Client: What stands out at this site on the target, a phloem protein 2-like A1-like protein from malvids?

Consultant: A loop tryptophan that meets two of the minibinder's helices, with other tryptophans nearby. Nothing here has been made or tested, so every structure and binding effect is a prediction.

Client: The target sequence is: MKFKGEAATTNVTSEVFLEHKRKKTWIDKKSGGHCFMLYPRSLYITWNSHPYWTWNCFKETSDDNIEVAKLLAVCWLDVRGKFKISDLSPGIVYELVYDVKLTKGASGWELPVTLRLSLPSGEVRDRQVSLLEKTRGKWIELNVGNSLTQSGETREVCFDIYQHEGHWKTGLIIRGAILRPKDHSTP

The starting binder is: SRKERKKRVKKHFKKRRKKLFKQIKKAYEELRKVELSGGDDARREELEEEFDRLYEKLFEVSVEQVEFFADDFDDDDDDSELRPIRALVEAAKQ

Computed backbone of the complex, before any changes:
Amino acid sequence: MKFKGEAATTNVTSEVFLEHKRKKTWIDKKSGGHCFMLYPRSLYITWNSHPYWTWNCFKETSDDNIEVAKLLAVCWLDVRGKFKISDLSPGIVYELVYDVKLTKGASGWELPVTLRLSLPSGEVRDRQVSLLEKTRGKWIELNVGNSLTQSGETREVCFDIYQHEGHWKTGLIIRGAILRPKDHSTP
Amino acid sequence: SRKERKKRVKKHFKKRRKKLFKQIKKAYEELRKVELSGGDDARREELEEEFDRLYEKLFEVSVEQVEFFADDFDDDDDDSELRPIRALVEAAKQ
Repeated sequence: MKFKGEAATTNVTSEVFLEHKRKKTWIDKKSGGHCFMLYPRSLYITWNSHPYWTWNCFKETSDDNIEVAKLLAVCWLDVRGKFKISDLSPGIVYELVYDVKLTKGASGWELPVTLRLSLPSGEVRDRQVSLLEKTRGKWIELNVGNSLTQSGETREVCFDIYQHEGHWKTGLIIRGAILRPKDHSTP
Repeated sequence: SRKERKKRVKKHFKKRRKKLFKQIKKAYEELRKVELSGGDDARREELEEEFDRLYEKLFEVSVEQVEFFADDFDDDDDDSELRPIRALVEAAKQ
């Protein structure tokens, strides 16, 4: 067993793409826990096509040819993700974030969005988050939950970002949702 | 007056949009009830279709308002909430 504790575990080629590049997984170097990226095509986005949303490949990252979702205009913002709790690494506390950007021209964010975590038990954890004061033009993370742990539960946790008020919203770009150890390595 | 007639027509459009949005919310709440209870796929599909139809109608009414006022659109008035729709309509003409 020659490779225990060897620095070779820092190999970035450990990234694995799943489901026709709709998801990516890798190992957090500090904790050894699995991280997961759920790209927007793996999410459930209400009315996810033109004229409401547009889909573009984003070349700012190593994720070339992976689409992001850009909000052109909706009044019913509703984005849902699902993840099987049993796939999390045992003994690790996870955080879950939406990775998003607001364009310089983004509008309609005067009211907060709701970030909802729904557990298979029926437990729901809601947070109201204002996007009005968030920095435009850069990627930001919206935390949906930070105390999710592995269990034998085979059903999924649901994680949503929504705003169901009747005003039109624009300029939100979604890169995906990330599940990672709460005390993960900074990239 | 022309200004009073414009205000009445805008109020008419706003009333239509609000009514449609109430129907959208009602359809959504019924859909959630069916999803939570499980097992009624036919009812779920029916509600999904109704939800989609109502939303498409809301978009159509919003476009109709923008087009009706195309030469009179006032960014400083009640029209400001439809600015994103006007942008989409203008882009489609190009």

Binder Ile85, in helix 3, rests on target Trp168. In the model, does Ile85Asn tighten or loosen the complex?

Consultant: It loosens the modelled complex. Asn85 only grazes target Ser107 and Thr170, and the pose shifts: binder Pro84 and Leu88 lose their original contacts, though Leu88 reaches Trp168. A polar amide probably covers that ring poorly.

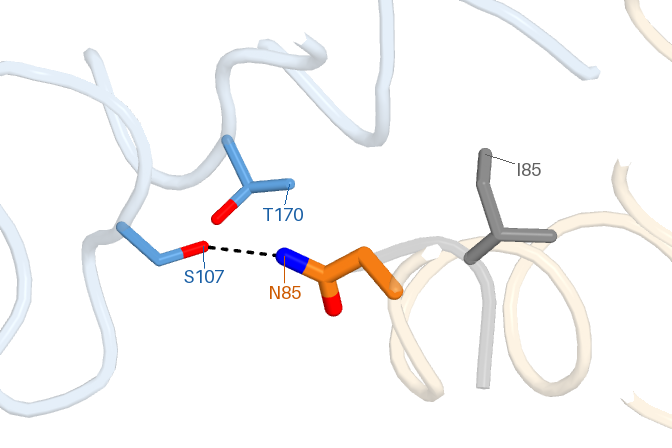
Ile85Asn near target Ser107 and Thr170, with the old binder overlaid on the new pose, the old side chain gray, the new orange and target residues blue. Throughout, dashed lines are the polar contacts of just the one model drawn; the discussion ignores those that don't recur across predictions.

Client: Binder Asp52, in helix 2, hydrogen-bonds to target Trp47. Does Asp52Met improve binding, or is it a liability?

Consultant: It's a predicted liability. Methionine lies against Trp47, but the hydrogen bond is gone, and binder Phe21 leaves target Cys75. Nonpolar contact seems a poor substitute for that bond.

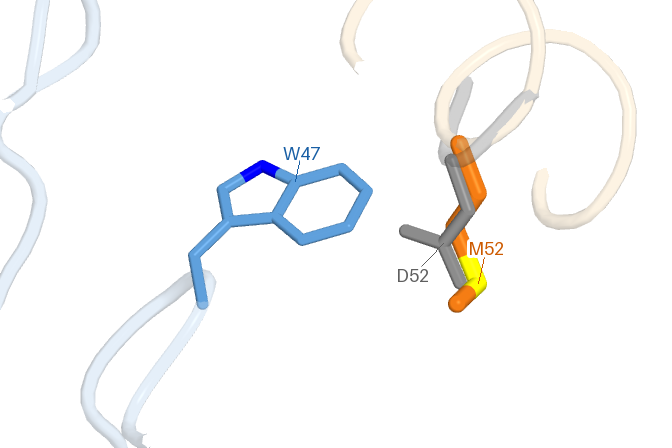
Asp52Met beside target Trp47.

Client: Binder Leu58, in helix 2, just brushes target Cys75 and Trp168. What is the expected outcome of Leu58Trp?

Consultant: Probably greatly diminished binding. The model finds no reliable placement for the mutant, so there are no contacts to read. Tryptophan may simply be too large here.

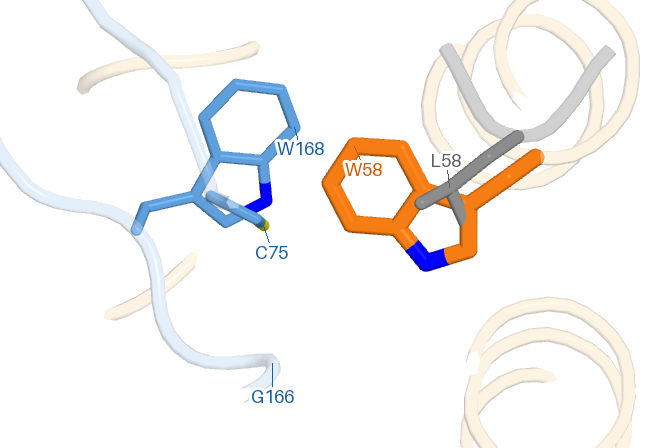
Leu58Trp with target Cys75, Gly166 and Trp168.

Client: Binder Phe21, in helix 1, sits against target Cys75, Trp76, Glu165 and Gly166. Does Phe21Glu reduce affinity?

Consultant: Yes, predicted affinity falls sharply, and no convincing complex forms. Losing the ring probably removes an anchor, and a negative charge beside Glu165 may add to the cost.

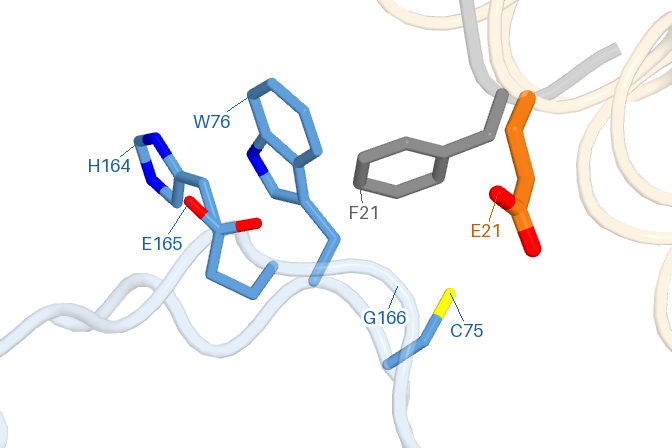
Phe21Glu with target Cys75, Trp76, His164, Glu165 and Gly166.

Client: Binder Ile24, in helix 1, touches target Trp76. Tell me whether Ile24Asn binds better or worse than the running best.

Consultant: Worse, by prediction. Asn24 scarcely reaches Trp76, and a new hydrogen bond from binder Tyr28 to target Asp78 doesn't compensate. The position appears to need hydrophobic contact.

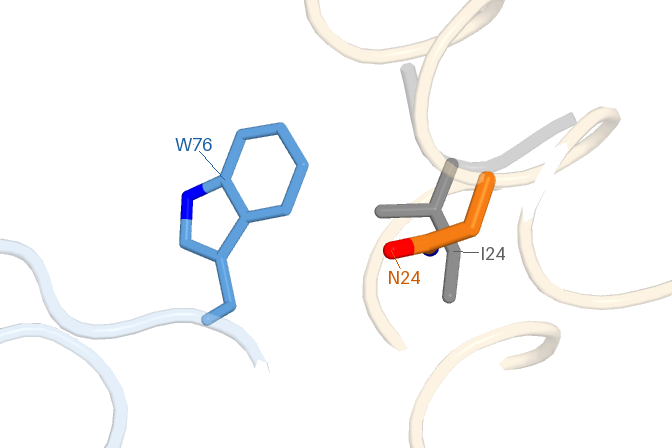
Ile24Asn beside target Trp76.

Client: Would Asp52Glu, at the binder's hydrogen bond to target Trp47, be preferred over the running best?

Consultant: No, the reference is predicted to bind better. Glutamate keeps the charge and touches Trp47 but loses the bond. Its extra carbon likely puts the carboxylate out of position.

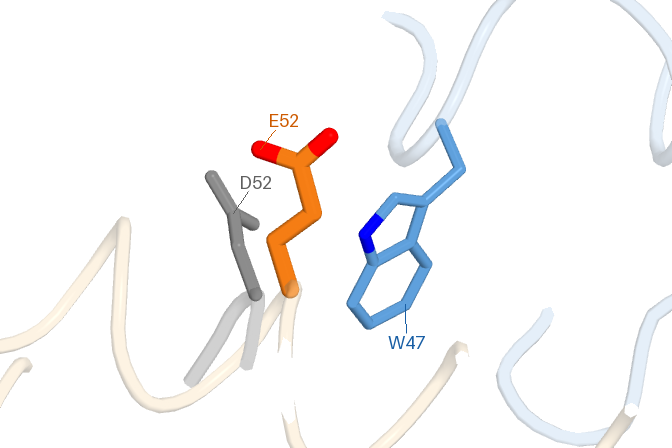
Asp52Glu beside target Trp47.

Client: Binder Phe59, in helix 2, lies against target Pro51, Tyr52 and Trp168. Does Phe59Met tighten or loosen the complex?

Consultant: It loosens the computed complex. Methionine has the same partners, so the contacts don't explain the loss. A flat, rigid ring may fit among those rings better than a flexible chain.

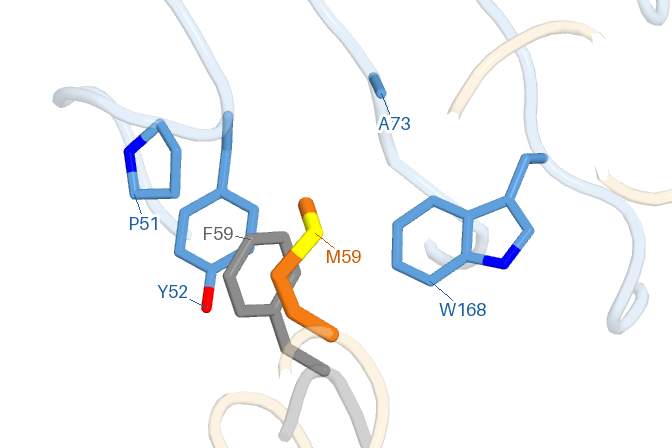
Phe59Met with target Pro51, Tyr52, Ala73 and Trp168.

Client: Binder Tyr55, in helix 2, contacts target Trp47, Tyr52, Cys75, Trp76 and Trp168, and hydrogen-bonds to the Cys75 backbone. Is Tyr55Asn an improvement or a liability?

Consultant: It improves predicted binding and becomes the running best. Asn55 retains only Trp47, and binder Phe21 leaves Cys75, but binder Leu58 now settles on Cys75 and binder Tyr28 hydrogen-bonds to target Arg80. The tyrosine, for all its contacts, may have kept its neighbours from seating well.

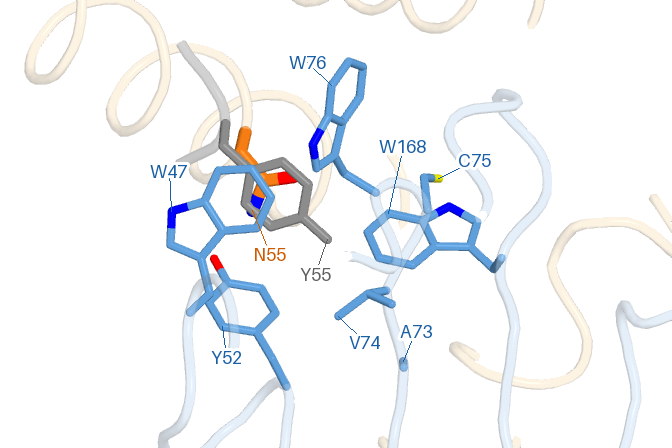
Tyr55Asn with target Trp47, Tyr52, Ala73, Val74, Cys75, Trp76 and Trp168.

Client: With Asn55 in place, binder Asp52 still hydrogen-bonds to target Trp47. What is the expected outcome of Asp52Met now?

Consultant: Probably much weaker binding. Methionine again trades the bond for simple contact, and binder Arg32 comes near target Arg116, a like charge. The bond may matter more without the tyrosine's contacts.

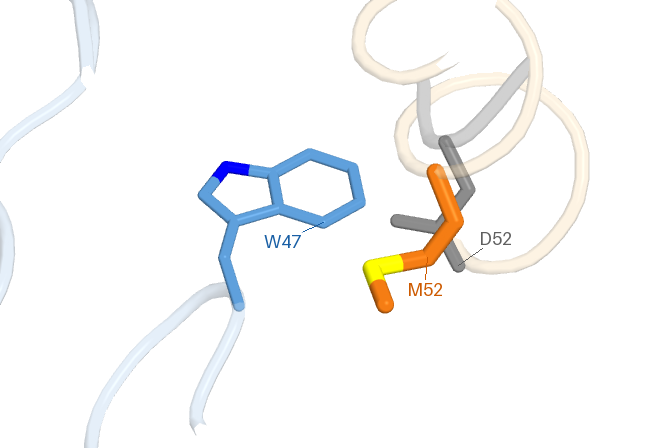
Asp52Met beside target Trp47, in the Asn55 binder.

Client: Binder Pro84, in helix 3, rests on target Trp168 and Thr170. Does Pro84Thr reduce affinity?

Consultant: Yes, it reduces predicted affinity. Threonine keeps Trp168 but loses Thr170. Despite some new contacts elsewhere, binder Phe59 comes off target Tyr52 and Trp168, and binder Leu58 off Cys75. Proline's rigid ring may help set how helix 2 meets the target too.

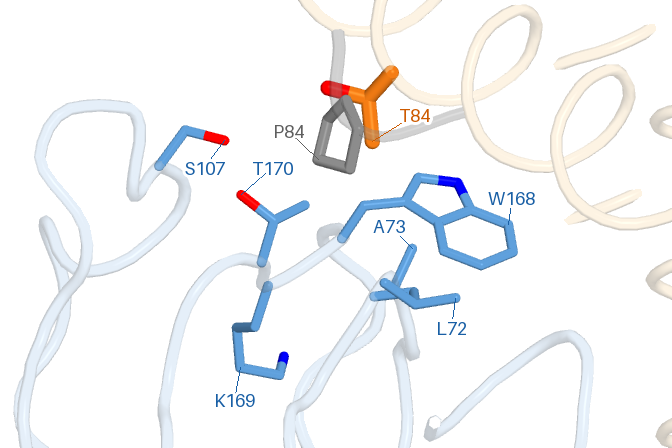
Pro84Thr with target Leu72, Ala73, Ser107, Trp168, Lys169 and Thr170.

Client: Binder Glu56, in helix 2, only skims target Tyr52. Does Glu56Gln leave binding better or worse than the running best?

Consultant: Worse, in the model. Glutamine touches target Trp47, while a hydrogen bond between binder Ser62 and target Trp168 disappears. That loss could account for it, though the contacts don't show why it happens.

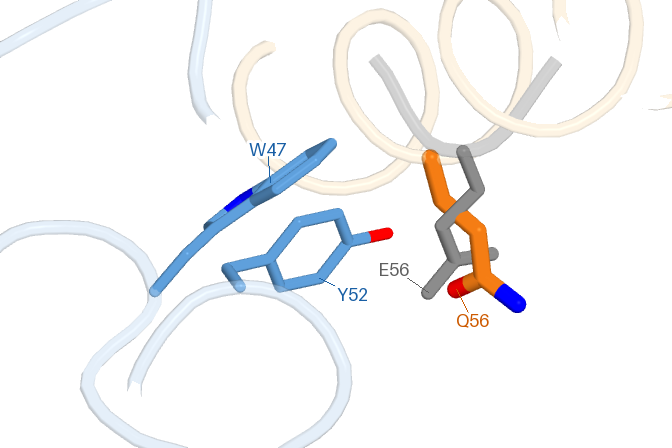
Glu56Gln with target Trp47 and Tyr52.

Client: Binder Phe51, in helix 2, spans target Trp47 and Trp76. Would the Phe51Trp mutant be preferred?

Consultant: No, the running best is predicted to bind far better. The new tryptophan keeps Trp76 but exchanges Trp47 for target Thr46, and binder Tyr28 loses its bond to Arg80. The larger ring probably cannot sit where phenylalanine does.

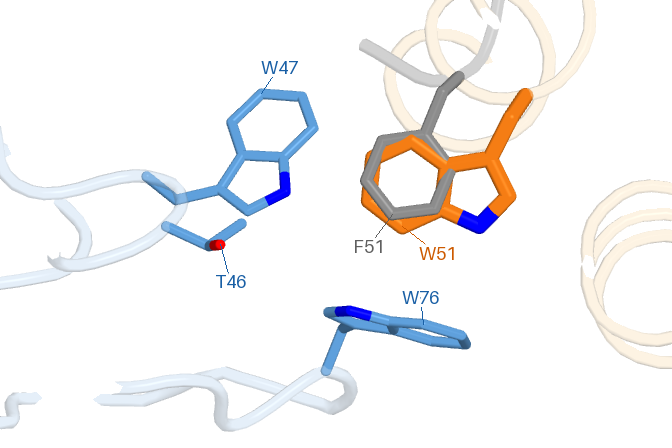
Phe51Trp with target Thr46, Trp47 and Trp76.

Client: Back at binder Pro84, on target Trp168 and Thr170, does Pro84Asn tighten or loosen the complex?

Consultant: It loosens the modelled complex greatly. Asparagine hydrogen-bonds to target Ser107 but abandons both of proline's partners. Binder Leu88 reaches Ala73 and Trp168, yet binder Phe59 again leaves Tyr52 and Trp168, and Ser62 loses its bond. The new polar contact apparently cannot repay that disruption.

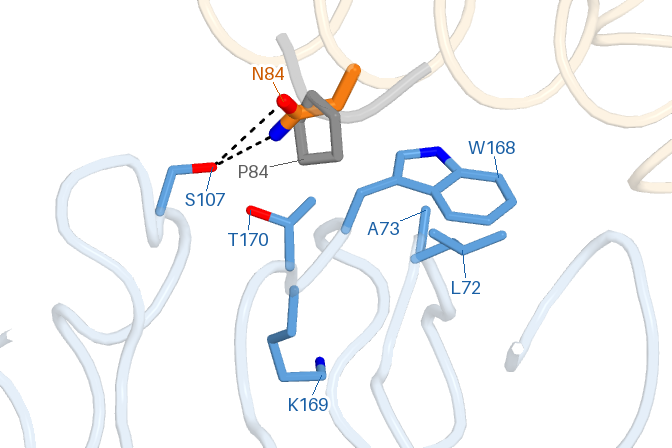
Pro84Asn with target Leu72, Ala73, Ser107, Trp168, Lys169 and Thr170.

Client: Binder Phe21 now covers target Trp76, His164, Glu165 and Gly166. Does Phe21Ser improve binding, or is it a liability?

Consultant: It's a severe predicted liability, leaving no trustworthy pose. Serine is uncharged, so losing the large hydrophobic ring is the simplest explanation for both this mutant and the glutamate one.

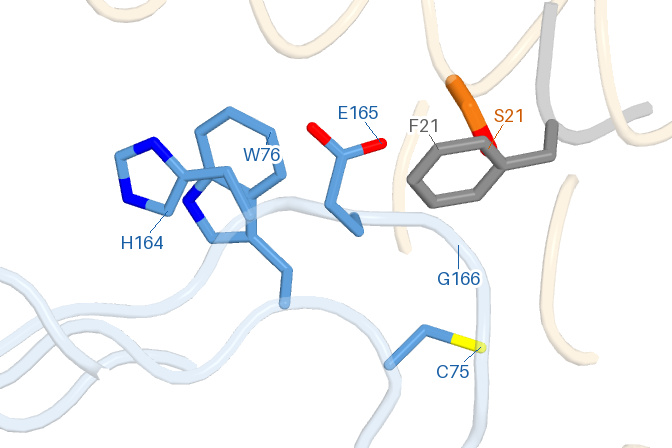
Phe21Ser with target Cys75, Trp76, His164, Glu165 and Gly166.

Client: Binder Ile24 still leans on target Trp76. What is the expected outcome of Ile24Met?

Consultant: Probably improved binding, so it joins Asn55 in the running best. Methionine contacts target Trp47 instead, and binder Asn55 gains a hydrogen bond to target Tyr52. Unlike asparagine at 24, it stays hydrophobic, and its longer reach may exploit space the binder's tyrosine vacated.

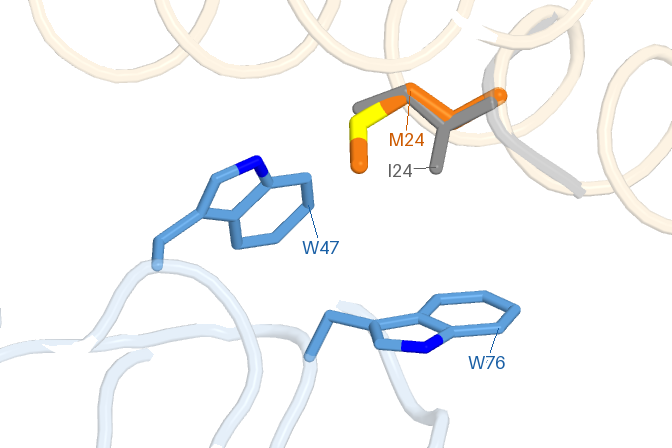
Ile24Met with target Trp47 and Trp76.

Client: Binder Ile85 remains on target Trp168. Does Ile85Val reduce affinity?

Consultant: No, predicted affinity stays about as it is, and isoleucine is retained. Valine still touches Trp168, which asparagine did not, suggesting that a branched hydrophobic side chain matters more than the extra carbon.

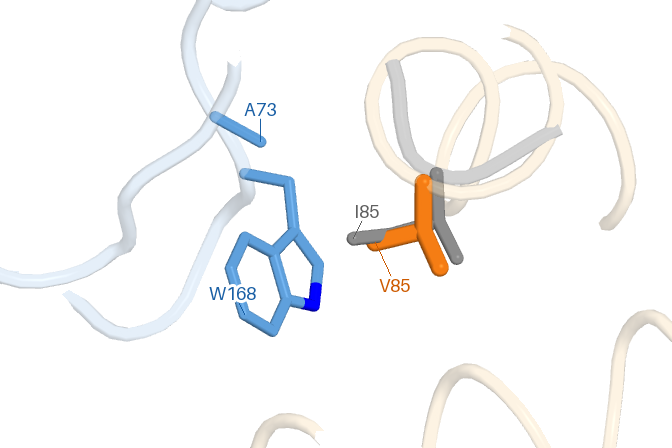
Ile85Val with target Ala73 and Trp168.

Client: Binder Leu58 now presses on target Cys75 and Trp168. Tell me whether Leu58Met binds better or worse than the running best.

Consultant: Neither; predicted binding looks about equal, so leucine stays. Methionine keeps Cys75 and gives up Trp168. A medium-sized hydrophobic residue seems sufficient where tryptophan was apparently too bulky.

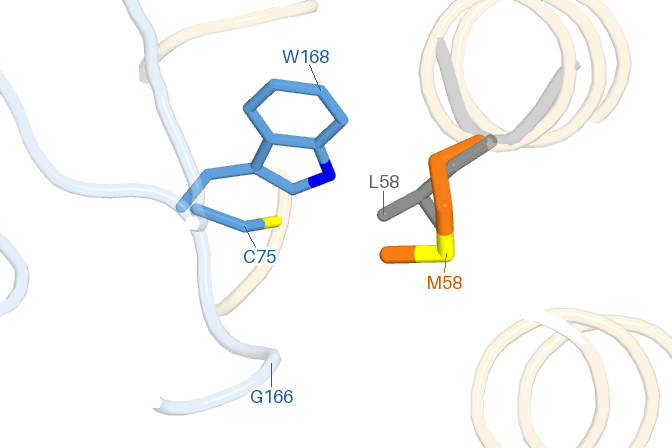
Leu58Met with target Cys75, Gly166 and Trp168.

Client: Which design is best overall?

Consultant: The one carrying Ile24Met + Tyr55Asn. It is predicted to bind far better than the start, with a confidently modelled interface.

Its sequence is: SRKERKKRVKKHFKKRRKKLFKQMKKAYEELRKVELSGGDDARREELEEEFDRLNEKLFEVSVEQVEFFADDFDDDDDDSELRPIRALVEAAKQ

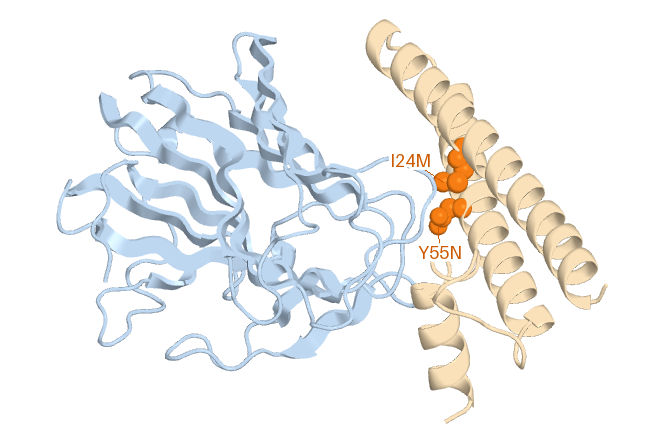
The final complex, with the target pale blue, the binder pale orange and side chains that differ from the start as orange spheres.

Client: So what does this target want from a binder?

Consultant: The predictions favor well-fitted cover for its Trp47, Trp76 and Trp168. On the binder, that means phenylalanine at 21 over Trp76 and the Gly166 loop, at 51 across Trp47 and Trp76, and at 59 against target Pro51, Tyr52 and Trp168. They also favor methionine at 24, leucine or methionine at 58, proline at 84, and isoleucine or valine at 85.

Among the binder's polar residues, they favor Asp52 bonding to Trp47, the compact Asn55 bonding to target Tyr52, and Glu56 left alone. The bonds from binder Tyr28 to Arg80 and binder Ser62 to Trp168 look worth preserving, though neither residue was mutated.

They count against polar replacements at binder positions 21, 24, 84 and 85, longer side chains at 52, methionine at 59, and tryptophan at 51 or 58. And as binder position 55 suggests, a residue with many contacts can still be worth shrinking if its neighbours then fit better.